How does a small protein hold on to the exposed edge of a β-strand? The edge offers backbone hydrogen bonds, but water offers them too, and the surrounding surface mixes nonpolar side chains with charged ones. Our target, an RNase H type-1 domain-containing protein from the beech family, Fagaceae, poses this problem to a 69-residue minibinder. Every structure and binding effect here is a computed estimate that experiments would have to confirm.

The target sequence is: MQNWKPPTGQLYKLNFDAATFENGSGIGAVIRNAAEEVMVALSARGAVVVDSEEAEALACRKALEFAIDAGFSELIVEGDNAMVIKAVSSSSPNWSRLGVIYDDIGCLAAGLRYVVFNCIRRSANSVAHSLAHYATVLDEKIVWLEDSPPPARDALYFDSFVING

The starting binder is: MSEVLFLLTWDQSDDLAEALLLDRIEKDVPSVIFVVPEEDDEEEDEGIWRIQSEMSEEELKEFVENFLQ

Predicted starting complex, target first:
Amino acid sequence: MQNWKPPTGQLYKLNFDAATFENGSGIGAVIRNAAEEVMVALSARGAVVVDSEEAEALACRKALEFAIDAGFSELIVEGDNAMVIKAVSSSSPNWSRLGVIYDDIGCLAAGLRYVVFNCIRRSANSVAHSLAHYATVLDEKIVWLEDSPPPARDALYFDSFVING
Amino acid sequence: MSEVLFLLTWDQSDDLAEALLLDRIEKDVPSVIFVVPEEDDEEEDEGIWRIQSEMSEEELKEFVENFLQ
């Protein structure tokens, strides 16, 4: 079982996740510092998707846009990044149906100046997961600034307890 | 312009990726680092990097070796 680990020093970690609903998707994102403090968090409804790969790709793109809009340029991005990493590691153009989304992600990554993309398992991503699922009850996105998002309170507590307990 | 680095390793890749990013920040070299997920199949060589940057393979190997000591 993988547990969430805070970043080192002045770095920030961006965790993102997606959820799929009958008539849409949910996107969750959170940025935390080395002290495990929430800097910003997002819960938003996304588009109707064909599958979980599309949902995750759209969530990654949205999370990067969110981080850039919030002024972050030094990030460790954690989520289900396997397909993104595979797509950008190819030396040929990405001809998949999601290629445009992956191209957008690459462009956004270049705009962040210093970024790491790392894959993590769901057990290390529970805060983002909670935010993504909360989106099912939303009409409008919610952004939290330097405040713990209530929908992820238990997940935030769990991450901190495992690290410190 | 950003350098693009692929980190190919079985172990300690998260810690190495952070160290590498901090090194790029210190040197003021914008960088995107992708930690390639481990595969079930055997890896040819641990610590092999695929890079698209001005950092040579020799420099990258030296960085990895110093981190792993």

In the starting model, the binder's second strand pairs with the target's backbone at R113, V115 and F117, while the binder's first helix lies alongside, reaching from target Y114 toward K5 and T8. Each step makes one or two substitutions in the best design so far, which we call the reference.

We begin with E18W and P30W. On the binder's helix, E18 hydrogen-bonds to target T8 and rests against L11 and I76, while the binder's loop residue P30 leans on target R113. The pair scores far below the reference, with no reliable bound pose. Lost hydrogen bonds or the bulk of tryptophan could be responsible, and we cannot say which position matters more.

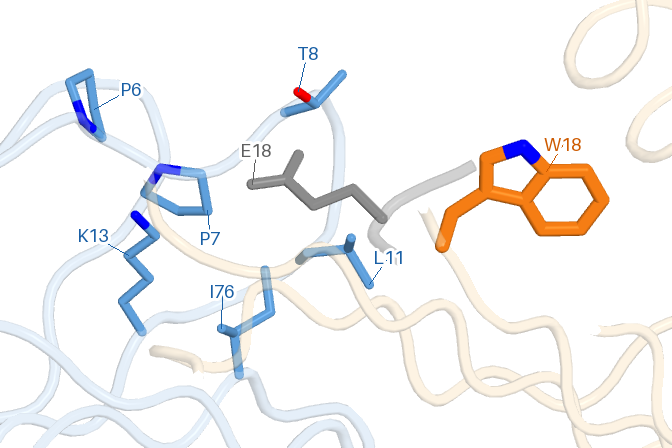
E18W laid onto the reference pose near target T8, L11 and I76, with the old side chain gray, the new one orange and target residues blue. These views use one predicted model apiece and draw its polar contacts as dashes; only those that persist from model to model count as bonds in the text.

Next come A17R and L21Q, both in the helix. Binder A17 touches target V116, and L21 covers target Y114, V115 and V116. The calculation strongly disfavors the pair and cannot place the binder with confidence. Putting polar groups on a largely nonpolar patch is probably costly, though neither substitution is tested alone.

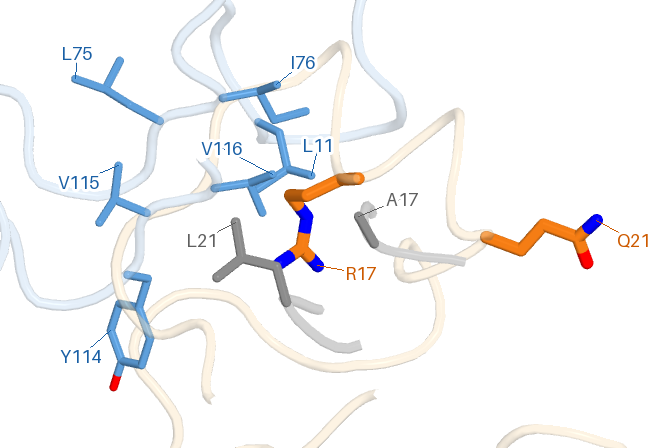
L21Q and A17R laid onto the reference pose beside target Y114, V115 and V116.

E39D and E54D shorten two acidic loop residues of the binder, neither in steady contact with the target. This design scores below the reference. D39 gains a salt bridge to target K86, D54 still makes no lasting contact, and binder F34 loses target I85. These contacts do not readily explain the decline.

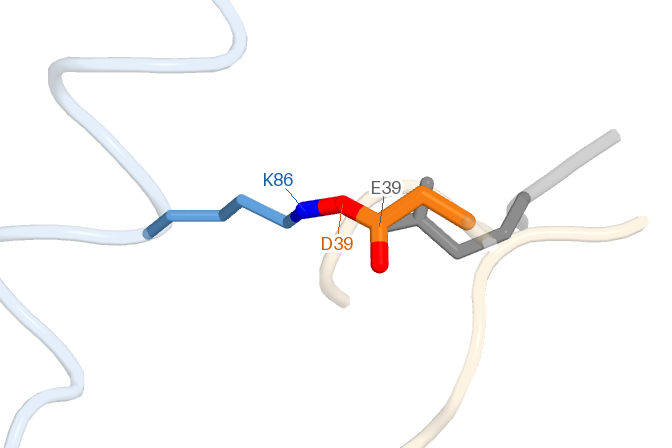
E39D shown with target K86.

Now we try I33S in the binder's pairing strand. The backbone of I33 hydrogen-bonds to target V115 and F117, and its side chain lies against V116. The variant falls far below the reference, and its placement is uncertain. Serine has the same backbone groups, so the likely loss is isoleucine's nonpolar surface, along with its preference for strand geometry.

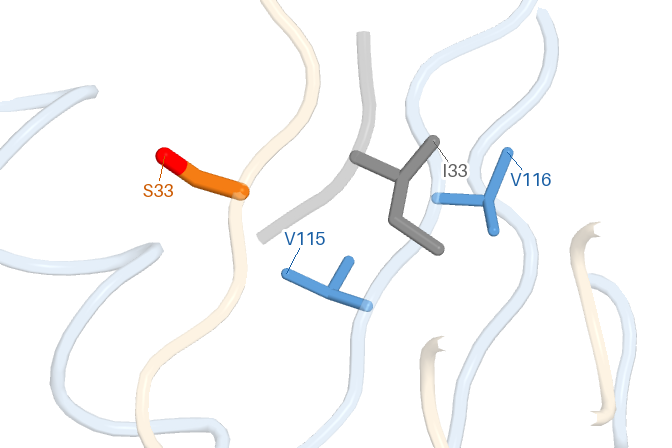
I33S laid onto the reference pose next to target V115 and V116.

L21G removes the helix side chain that covers target Y114, V115 and V116. It is heavily disfavored, and no dependable pose emerges. Here position 21 is changed alone. Glycine would leave the patch uncovered and may also loosen the helix.

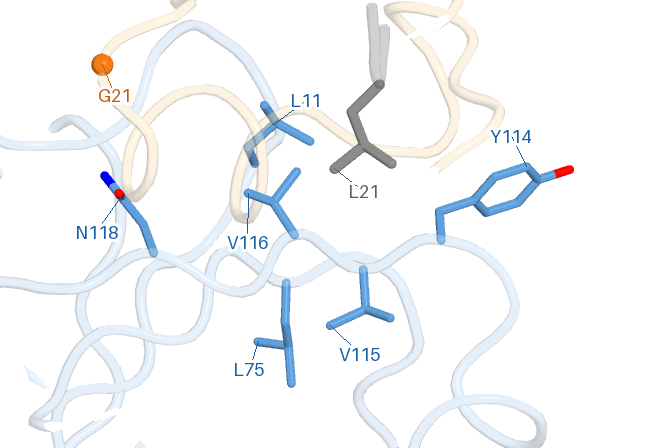
L21G laid onto the reference pose, facing target Y114, V115 and V116.

The next step combines E18I with V35L. Binder E18 is the hydrogen-bond partner of target T8, while V35 pairs with the backbone of target F117 and touches N118. The result scores far below the reference, without a trustworthy pose. Isoleucine's side chain cannot bond to T8, and leucine suits a strand less well than valine, so either could contribute.

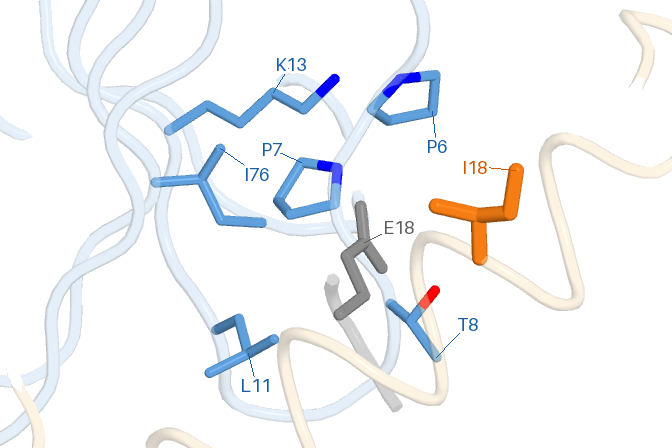
E18I laid onto the reference pose among target T8, L11 and I76.

With I33E we return to the strand residue that pairs with target V115 and F117 and rests on V116. The calculation disfavors it strongly and settles on no clear binding arrangement. A charge is probably hard to bury there. Taken with serine, this suggests that position 33 needs a nonpolar, strand-forming side chain.

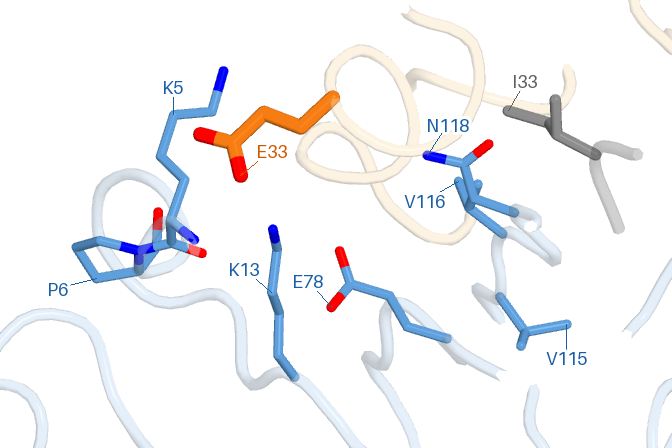
I33E laid onto the reference pose near target V115, V116 and N118.

V32I adds one carbon to the neighboring strand residue, which touches target A109, V115 and F117. It scores about level with the reference and is not kept. I32 has the same partners, while binder P37 gains target K86 and F34 loses I85. There seems to be room for the carbon, but no reward for it.

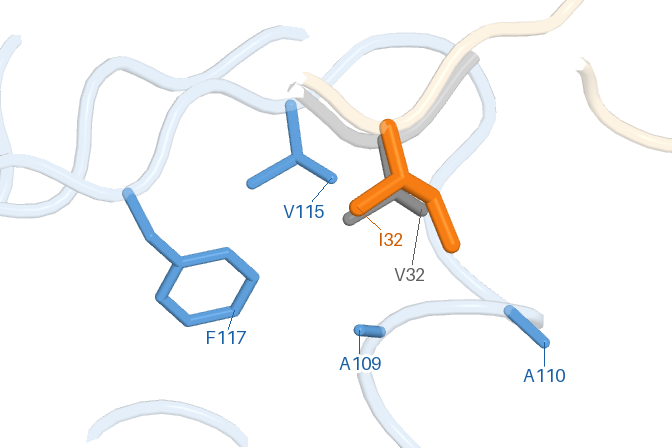
V32I with target A109, A110, V115 and F117.

Consider L22F with F34D. Binder L22 touches target L11 from the helix, and F34 reaches from the strand to target I85, V88 and F117. Together they score far below the reference, leaving the pose unresolved. A carboxylate in that hydrophobic cluster is the natural suspect, although the larger residue at 22 may share the blame.

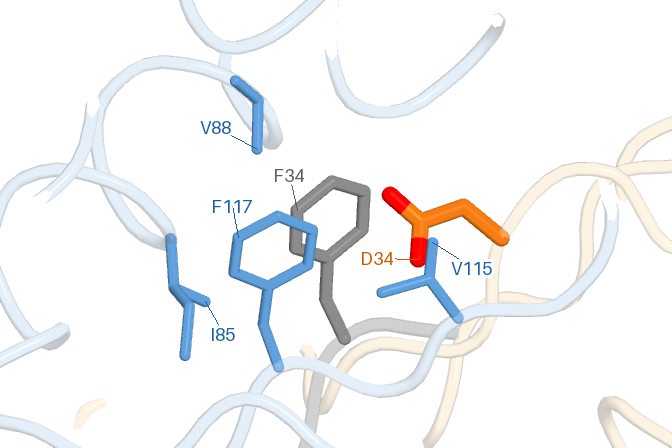
F34D laid onto the reference pose beside target I85, V88 and F117.

S31Y changes the start of the binder's pairing strand, where serine makes backbone hydrogen bonds to target R113 and V115. The calculation strongly favors it, and it becomes the reference. Yet Y31 retains only the V115 pairing. The gains are distant, with binder W10 now meeting target Q2 and C119. Meanwhile binder D14 loses target N118, I25 loses E74, and F34 loses I85. The interface may have settled differently, since tyrosine's own contacts do not account for the gain.

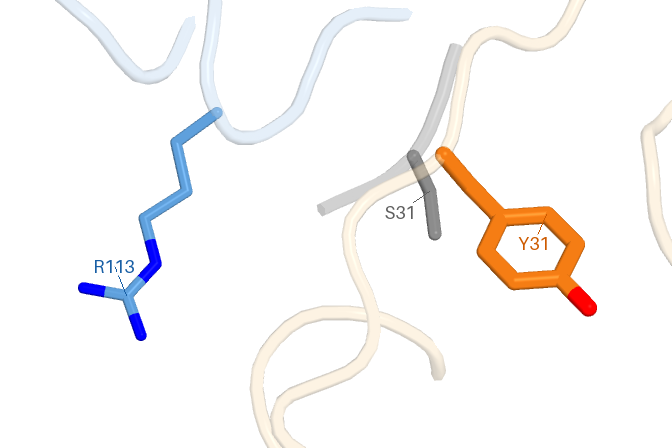
S31Y beside target R113.

On this background we make D14I in the helix. Binder D14 now forms a salt bridge with target K13, but also sits close to the like charge of target E78. The variant scores above the reference and replaces it. I14 lies against target Q2, K5 and I120. Binder S13 and the backbone of V35 gain hydrogen bonds to target N118, while binder R50 loses one to S89. Relief of charge repulsion may outweigh the lost salt bridge.

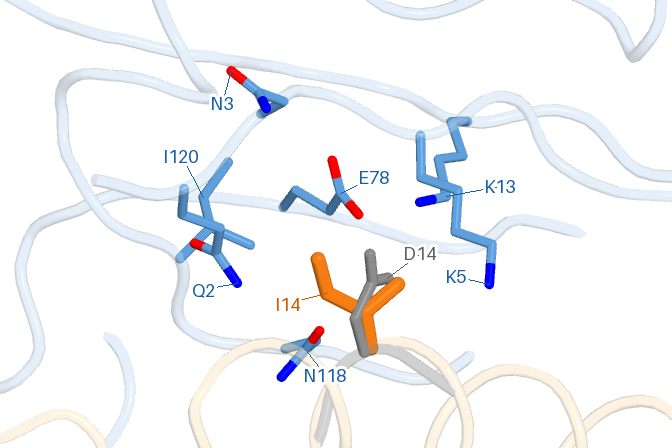
D14I among target Q2, K5, K13, E78 and I120.

W10E alters the helix residue that bonds through its backbone to target Q2 and spreads over C119, I120 and R121. It is disfavored, so tryptophan stays. E10 forms a salt bridge with target R121, as does binder D40, but position 10 loses its other partners and binder I14 loses target I120. Exposed ion pairs apparently do not replace the surface that the ring covered.

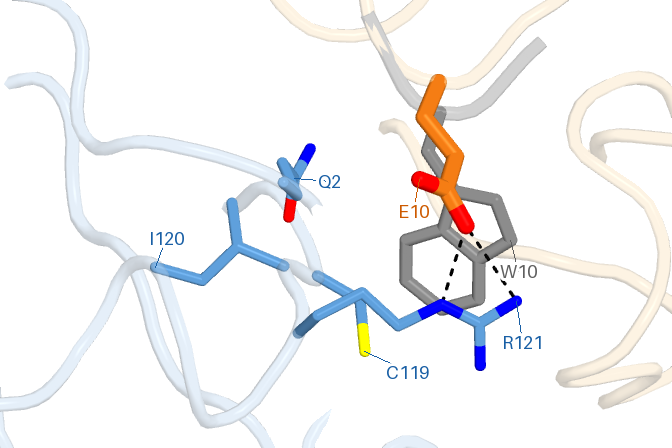
W10E with target Q2, C119, I120 and R121.

Now D11E is paired with Y31S. Binder D11, in the helix, only grazes target Q2, and Y31 pairs with the backbone of target V115. This design scores above the reference, and both substitutions go forward. E11 brushes target Q2 and K5, and S31 recovers its backbone bond to R113. Binder R24 gains target Y114 and R50 regains S89, though W10's bond to Q2 and some packing elsewhere are lost. We cannot divide the credit, but tyrosine at 31 is evidently dispensable in this background.

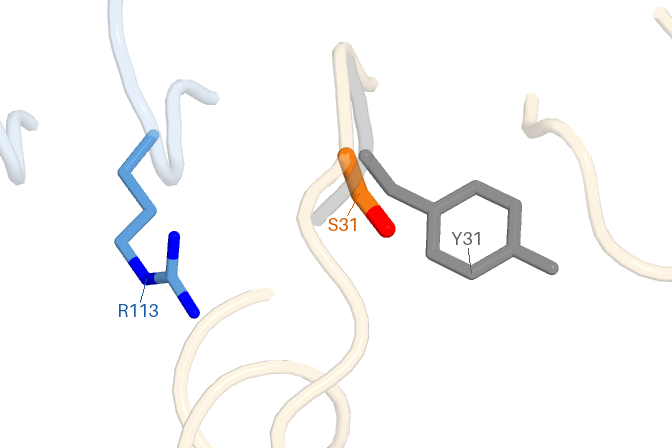
Y31S beside target R113.

Next are V35I and E42D. The backbone of binder V35 now hydrogen-bonds to target F117, N118 and C119, and that of loop residue E42 to target R121. The calculation is essentially indifferent, so the reference stands. I35 keeps the F117 and C119 pairing, drops the N118 bond and touches target V116, which binder A17 loses. D42 still bonds to R121. These conservative changes seem mostly to trade contacts.

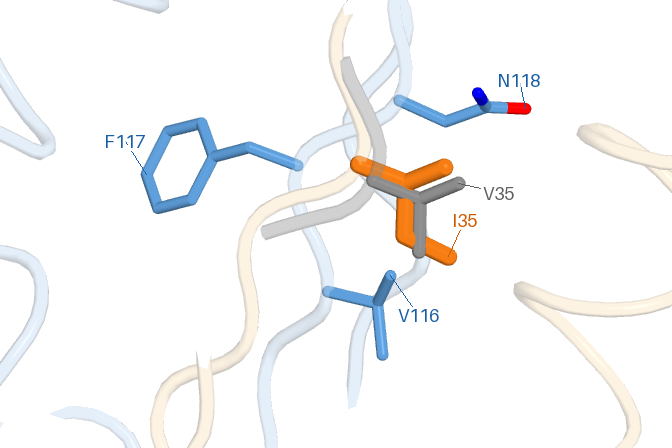
V35I alongside target V116, F117 and N118.

L21F puts an aromatic ring where the binder's leucine covers target Y114, V115 and V116. It scores about the same as the reference and is not adopted. F21 keeps those partners and also reaches target L11, E74, L75 and I76. Leucine perhaps already supplies the cover this patch needs, so wider contact brings no predicted gain in binding.

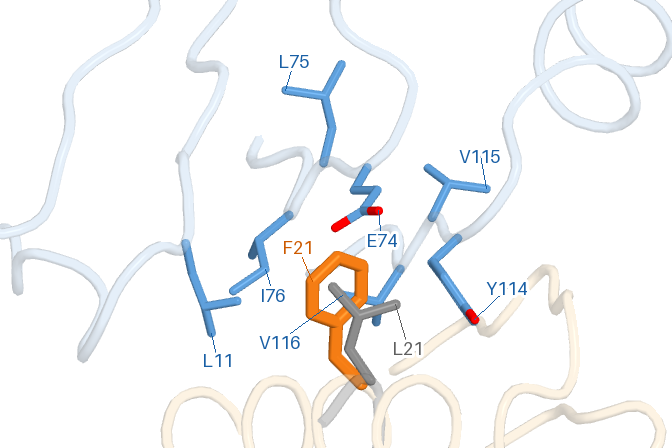
L21F with target L11, E74, L75, I76 and Y114 to V116.

We then combine L21F with V36L, changing both the leucine over target Y114 to V116 and the strand valine that touches target I85 and K86. The calculation neither favors nor disfavors the pair, and the reference is unchanged. F21 spreads as before, and L36 keeps valine's partners. Binder W10 gains target Q2, but A17 loses V116 and R50 approaches the like charge of target K86. Both sites appear to tolerate a larger hydrophobe.

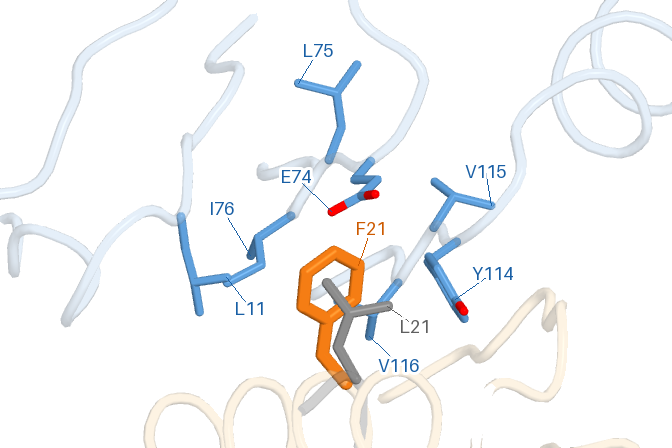
L21F, from the variant that also carries V36L, near target L11, I76 and Y114 to V116.

I14G strips away the helix side chain that currently touches target Q2 and I120. The variant scores roughly even with the reference, and isoleucine is retained. G14 only just reaches target N118. This sharpens our reading of D14I: its benefit probably came more from removing aspartate than from adding nonpolar contact.

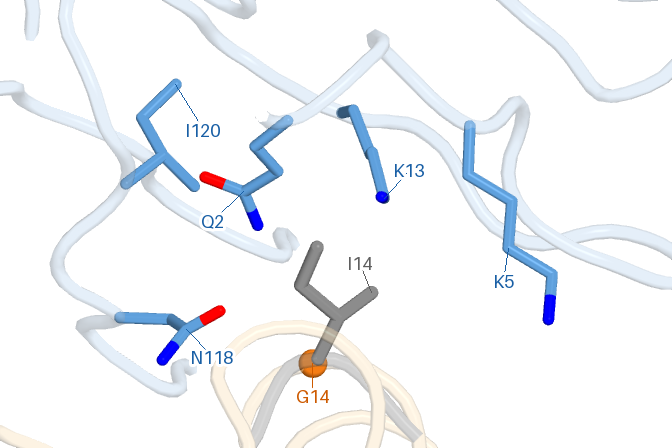
I14G with target Q2, K5, N118 and I120.

D28I replaces a binder loop residue that forms a salt bridge with target R113 and a hydrogen bond with Y114. The calculation sees little difference, and the substitution is not carried forward. I28 merely skims Y114, and binder R24 loses its contact there. Those polar bonds probably contribute little because water competes for them at the rim.

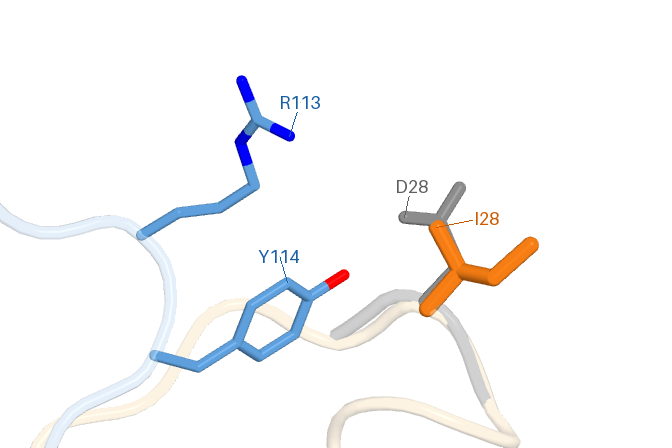
D28I next to target R113 and Y114.

The best design overall is therefore the one reached with D11E and Y31S. Since position 31 has returned to serine, it differs from the start only by D11E and D14I. It scores far above the start, with a confidently predicted interface.

Its sequence is: MSEVLFLLTWEQSIDLAEALLLDRIEKDVPSVIFVVPEEDDEEEDEGIWRIQSEMSEEELKEFVENFLQ

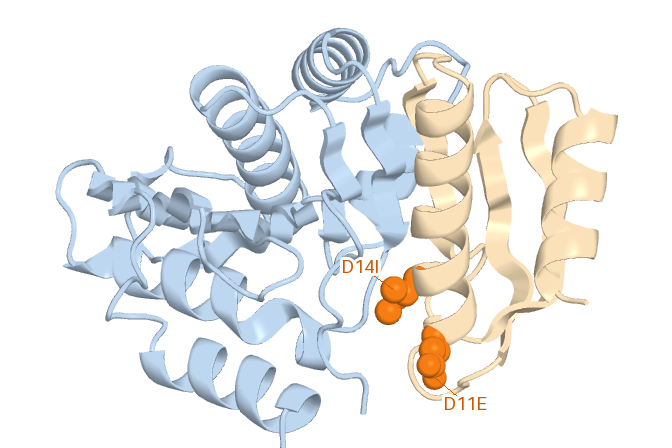
The whole final complex, with the target pale blue, the binder pale orange and the side chains that differ from the start as orange spheres.

So what does this target want? The predictions favor a binder strand that pairs, through positions 31, 33 and 35, with the target's backbone from R113 to C119. They favor isoleucine at 33 over a small polar or charged residue, and accept modestly larger hydrophobes at 32, 35 and 36. On the helix, they favor a substantial nonpolar side chain at 21, leucine or phenylalanine, over target Y114 to V116, and tryptophan rather than glutamate at 10, against target C119 to R121. Position 14, near target E78, does better without aspartate and seems to need no bulk.

Binder E18 against target T8 and F34 against target V88 and F117 look worth keeping, as does the small A17, though the evidence comes only from paired substitutions. Salt bridges at the rim earn little in these predictions. Above all, avoid uncovering the nonpolar face of the target's strand or placing charge against it.